Engineer: The target is a ribosomal subunit interface protein from Bacteroidia: MEIRVQSVKFNADQKLLDFIDKKVNKLSRFFDDVIRTEVILSLLPDVDNKNVKIKVMIPGNDLVVEKNASTFEDAVVDCVAVLKDQLVRTKEKRGDVRKKMPVDELIG

The site is a mostly helical surface with basic, acidic and hydrophobic side chains. The starting binder is an antibody Fv: VH: QVQLVQSGAEVKKPGASVKVSCKASGYTFTSYEIHWVRQAPGQGLEWMGYIELEIGFTKYNEKFKGKATMTSDTSASTAYMELSSLRSDDTAVYYCARAEDDDDYFFAYWGQGTTVTVSS VL: DIVMTQSPSTLSASVGDRVTITCKASQSIHIFLAWYQQKPGKAPKLLISDASTLQSGVPSRFSGSGSGTEFTLTISSLQPDDFATYFCQQFGSAITTFGQGTKLEIK

Analyst: All structures and binding outcomes here are predictions, with no experiment behind them. H: and L: mark the antibody's heavy and light chains, each numbered sequentially; unprefixed residues are the target's. Each step is compared with the baseline, the best design so far.

Engineer: H:E52 forms a salt bridge with K22. How would H:E52L change engagement?

Analyst: It weakens predicted engagement. No reliable pose emerges, but losing the charge pair is a plausible cause.

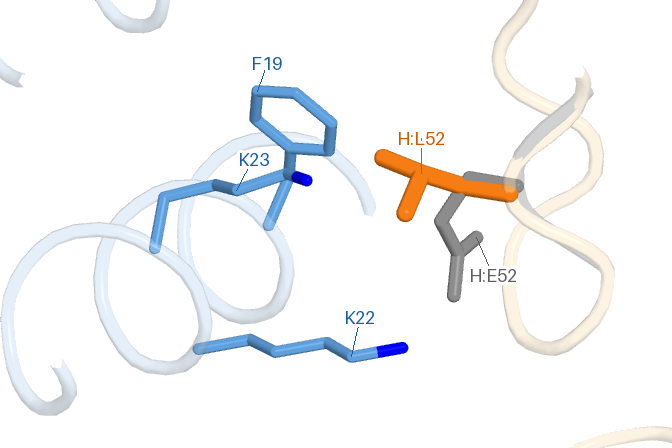
H:E52L overlaid on the earlier pose, with the old side chain gray, the new one orange, and target residues F19, K22 and K23 blue. Only one of the repeated predictions is pictured each time, with dashes for its possible hydrogen bonds; the discussion ignores those that don't recur across predictions.

Engineer: H:D101 grazes R29. Would H:D101G bind better or worse?

Analyst: Neither; the prediction is about the same. Glycine makes no lasting contact, suggesting that the aspartate contributes little in this baseline.

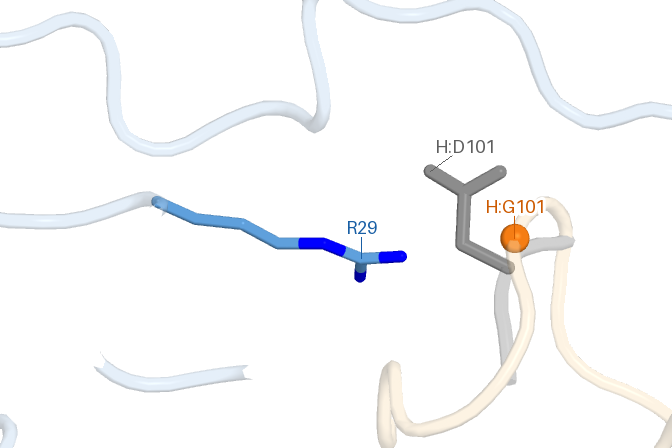
H:D101G beside R29.

Engineer: H:I55 rests against K15 and F19, while H:Y105 brushes K23. Should I expect H:I55E with H:Y105W to leave binding intact?

Analyst: Expect a large change for the worse. The pose is uncertain. A charge beside F19 may spoil hydrophobic packing, or tryptophan may be too bulky.

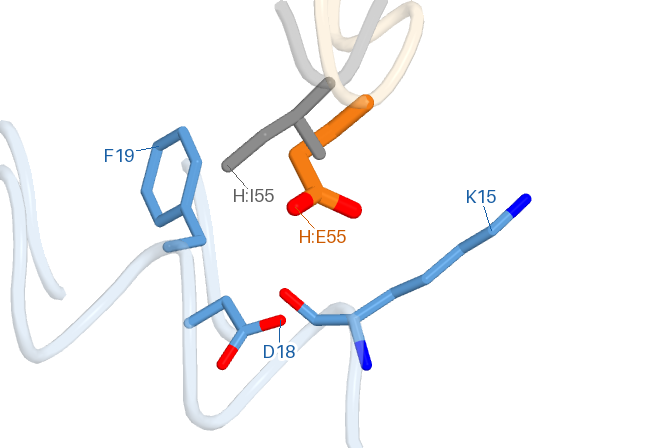
H:I55E with K15, D18 and F19.

Engineer: L:G92, in the third light-chain binding loop, has no stable contact. Does L:G92L enhance affinity?

Analyst: Yes, predicted affinity rises greatly, and this becomes the baseline. Leucine lies against K84 and D85, probably filling space that glycine leaves empty. L:H30 also gains a hydrogen bond to D85, though it loses its packing against E92.

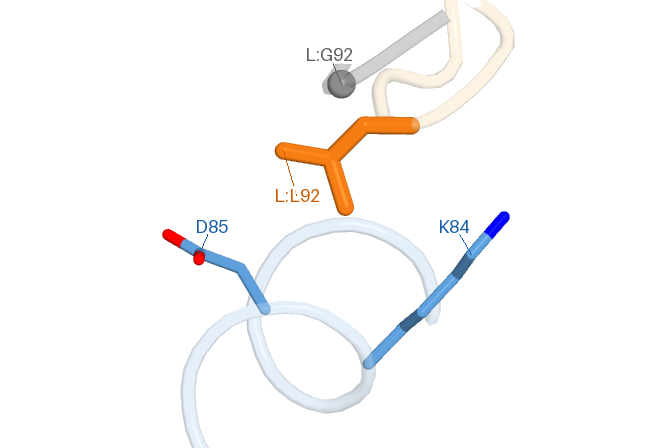
L:G92L with K84 and D85.

Engineer: Neither H:T58 nor L:I31 steadily touches the target. I only have budget for improvements. Does H:T58A with L:I31Y qualify?

Analyst: It qualifies; predicted binding goes up, and both carry forward. Alanine makes no steady contact and tyrosine only skims F30 and V88. Meanwhile, H:E54 loses its K22 salt bridge and H:F57 its V77 packing, so the contacts don't explain the gain.

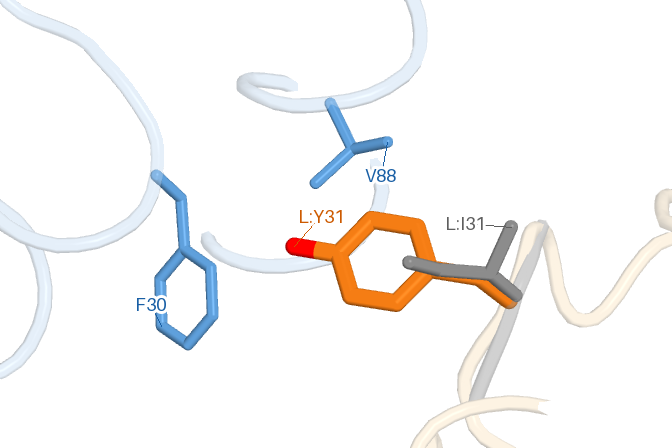
L:I31Y near F30 and V88.

Engineer: H:Y50 lightly touches K23 and V77, and H:D102 pairs with K22. How would H:Y50F with H:D102P change engagement?

Analyst: Modelled engagement weakens. Phenylalanine brushes V77, proline grazes K26 and R29, and L:Y31 settles against V88. The lost salt bridge or a stiffer loop could be responsible, but so could the missing tyrosine hydroxyl.

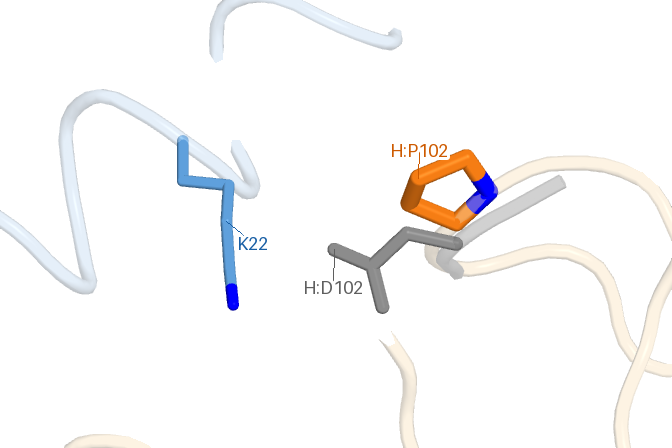
H:D102P with K22.

Engineer: L:T96 has no persistent target contact. If I order L:T96L, does it bind better or worse?

Analyst: Better, by prediction, so it joins the baseline. Leucine makes no steady contact either, but H:E54 regains its K22 salt bridge and H:D104 gains one with K84. The effect may be indirect, through loop positioning.

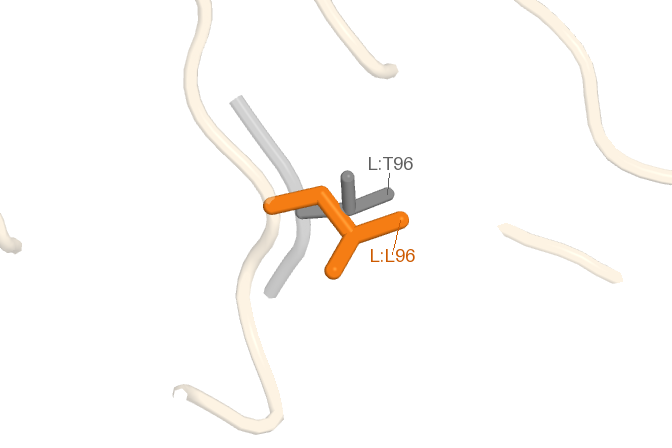
L:T96L, with no target residue close enough to draw.

Engineer: Neighbouring L:I95 also lacks a steady contact. Should L:I95T leave binding intact or change it?

Analyst: Expect it intact. Threonine likewise stays off the target, which may explain the tolerance. The baseline keeps isoleucine.

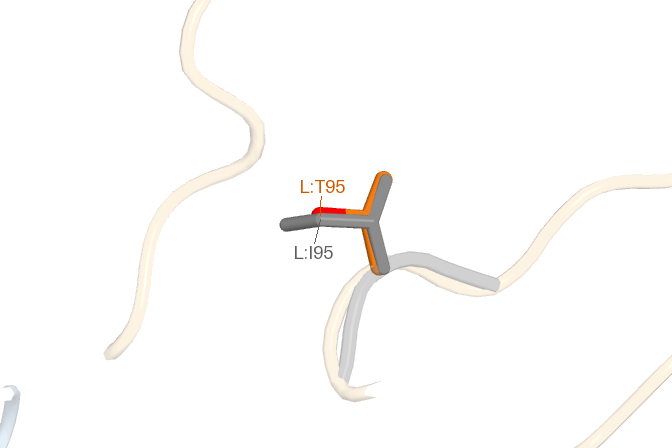
L:I95T, with no target residue within drawing range.

Engineer: H:K59 forms salt bridges with D74 and D78 and leans on V77. Does H:K59D enhance affinity?

Analyst: No, computed affinity falls sharply. Aspartate merely grazes V77, and the pose shifts. Hydrogen bonds appear to K23 and the K26 region, but the H:D104 bridge to K84 and the L:H30 hydrogen bond to E92 disappear. Both of lysine's bridges are gone, and the acidic patch probably repels its replacement.

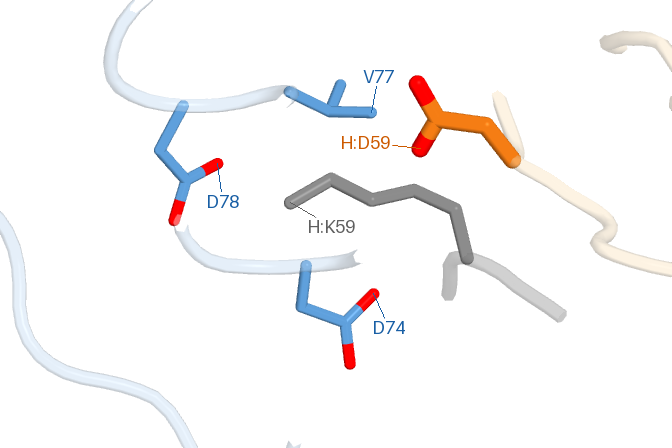
H:K59D with D74, V77 and D78.

Engineer: L:Y31 now lies against K99 and hydrogen-bonds to the K100 backbone. L:F91 has a backbone hydrogen bond with K84. Does L:Y31R with L:F91Y earn a place in my budget?

Analyst: It doesn't; predicted binding is flat. Arginine holds no steady contact, the K84 bond survives, and H:D103 loses its packing against R29. A backbone bond can plausibly tolerate a similar side chain, and the L:Y31 contacts seem dispensable.

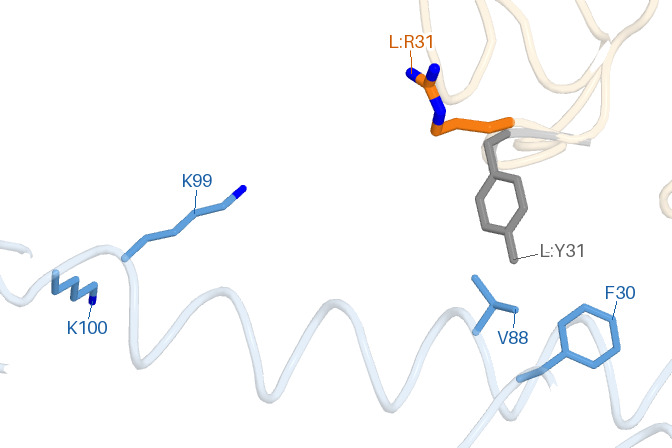
L:Y31R with F30, V88, K99 and K100.

Engineer: L:F32 nestles against F30, K84 and V88. What would L:F32L do to engagement?

Analyst: It weakens in the prediction. Leucine keeps F30 and K84 but loses V88. The H:E54 bridge to K22 and the H:D104 bridge to K84 also go, while new contacts include L:Y31 against V88. The larger aromatic ring probably fills this patch better.

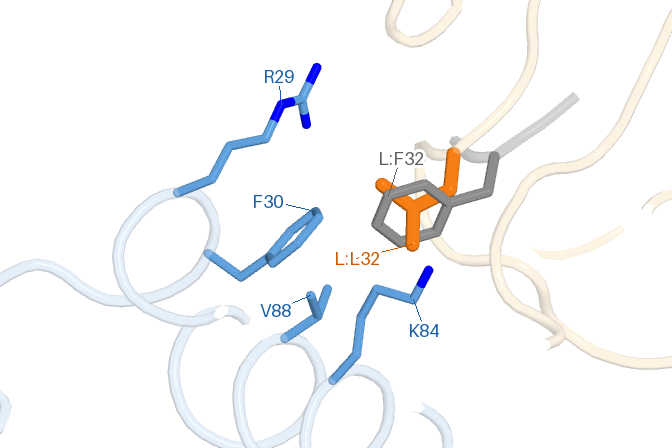
L:F32L with R29, F30, K84 and V88.

Engineer: Back to H:K59, which pairs with D74 and D78 and touches V77. Would H:K59G bind better or worse?

Analyst: Worse; predicted binding drops. Glycine barely reaches D74. Packing rearranges elsewhere, and H:D102 loses a bridge to K26. Together with H:K59D, this suggests that removing the positive side chain hurts and reversing its charge hurts more.

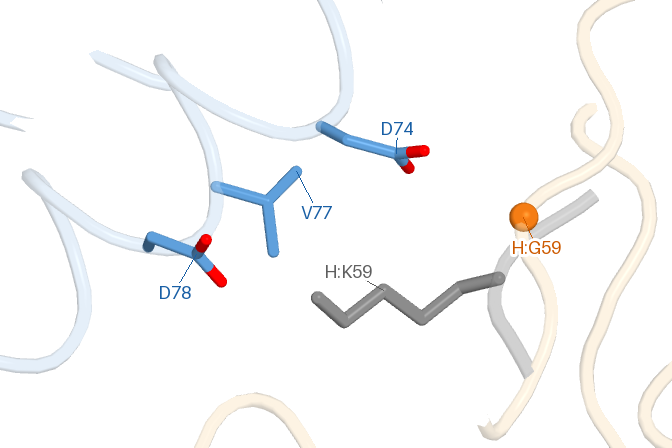
H:K59G with D74, V77 and D78.

Engineer: Given the contacts of L:Y31 with K99 and K100, should I expect L:Y31D to preserve binding or change it?

Analyst: Expect about the same binding. Aspartate forms a salt bridge with R98 instead, perhaps an even trade, though the arginine variant suggests this position is simply tolerant. Tyrosine stays.

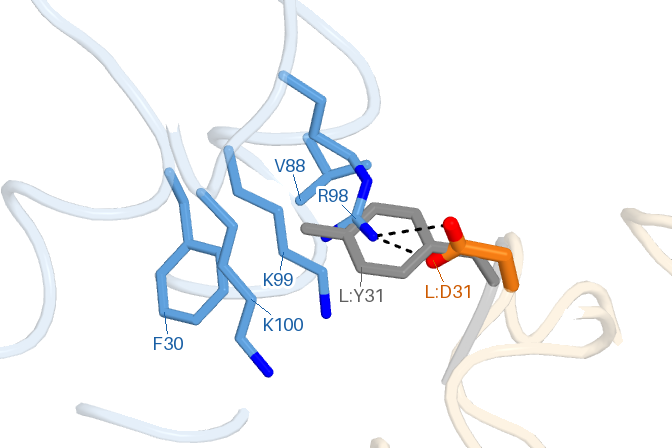
L:Y31D with F30, V88, R98, K99 and K100.

Engineer: H:Y50 skims V77, and L:S52 hydrogen-bonds to K99. Does H:Y50V with L:S52Q enhance affinity?

Analyst: No, predicted affinity is greatly diminished. Neither replacement keeps a steady contact. Glutamine may be too long for serine's hydrogen bond, or valine too small to support neighbouring loops; this step cannot separate them.

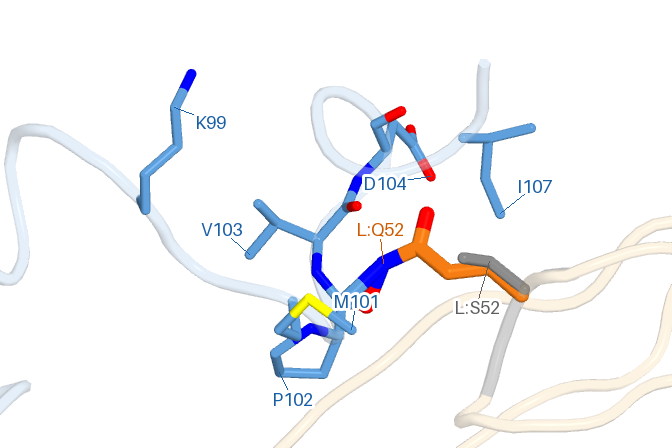
L:S52Q with target residues K99, M101, P102, V103, D104 and I107.

Engineer: L:H30 hydrogen-bonds to D85 and E92 and rests on V88 and R89. L:L92 lies against K84 and D85. Does L:H30M with L:L92K qualify as an improvement?

Analyst: It doesn't; computed binding falls steeply, and no dependable pose emerges. Methionine cannot reproduce histidine's hydrogen bonds, and lysine adds charge near K84 and R89. Either could contribute.

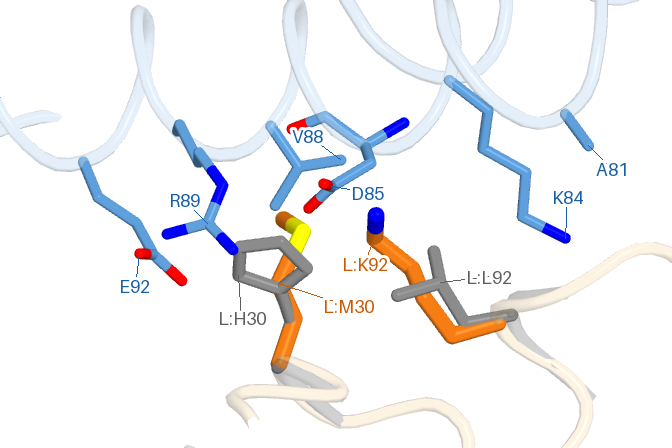
L:H30M and L:L92K overlaid on the earlier pose, with A81, K84, D85, V88, R89 and E92.

Engineer: H:D104 bridges to R29, K84 and K100, while L:L92 still meets K84 and D85. Would H:D104K with L:L92K leave binding intact?

Analyst: Expect it to become much worse. H:K104 loses all those bridges and lies against F30, as H:D103 now does. L:K92 packs and pairs with D85 and makes a backbone hydrogen bond with K84, but sits near the positive R89. Reversing a charge amid basic residues is a likely cost, although neither mutation is tested alone.

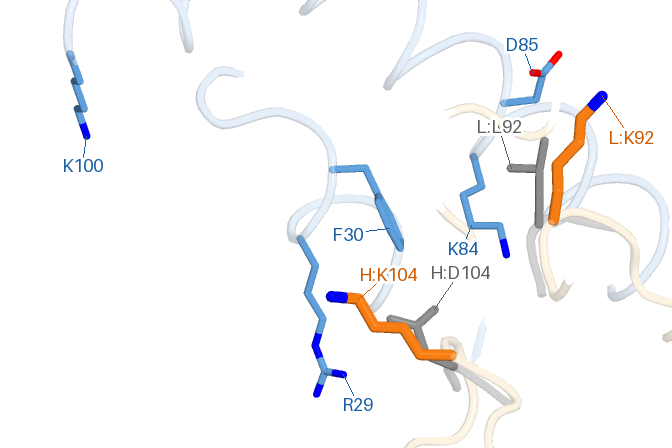
L:L92K and H:D104K with R29, F30, K84, D85 and K100.

Engineer: Which design comes out best overall?

Analyst: The one carrying L:G92L, H:T58A, L:I31Y and L:T96L. It has a confidently modelled interface and is predicted to bind far better than the start: VH: QVQLVQSGAEVKKPGASVKVSCKASGYTFTSYEIHWVRQAPGQGLEWMGYIELEIGFAKYNEKFKGKATMTSDTSASTAYMELSSLRSDDTAVYYCARAEDDDDYFFAYWGQGTTVTVSS VL: DIVMTQSPSTLSASVGDRVTITCKASQSIHYFLAWYQQKPGKAPKLLISDASTLQSGVPSRFSGSGSGTEFTLTISSLQPDDFATYFCQQFLSAILTFGQGTKLEIK

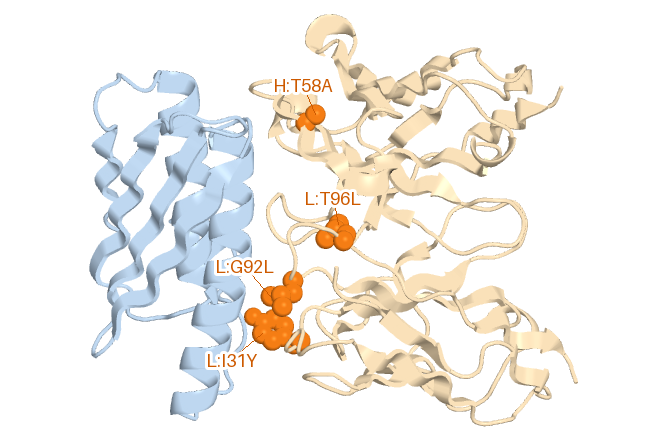
The final complex, with the target pale blue, the binder pale orange and side chains that differ from the start as orange spheres.

Engineer: What does this target want from a binder?

Analyst: The predictions favor charges matched patch by patch. Acidic H:E33, H:E54 and H:D101 through H:D104 meet K22, K23, K26, R29, K84 and K100, while positive H:K59 faces D74 and D78. Glutamate is also preferred to leucine at H:52.

They favor hydrophobic packing too: H:I55 and H:F57 against F19, aromatic L:F32 against F30 and V88, and leucine at L:92 against K84 and D85. Leucine at L:96 seems to help indirectly. Polar L:H30 and L:S52 supply hydrogen bonds that look worth keeping, though that evidence comes from paired mutations. L:31 and L:95 tolerate some variety.

The predictions argue against removing or reversing the H:K59 charge and against shrinking L:F32. Less certainly, because the mutations come in pairs, they discourage replacing H:Y50 or H:D102, putting an acid at H:55, or putting lysine at H:104 or L:92.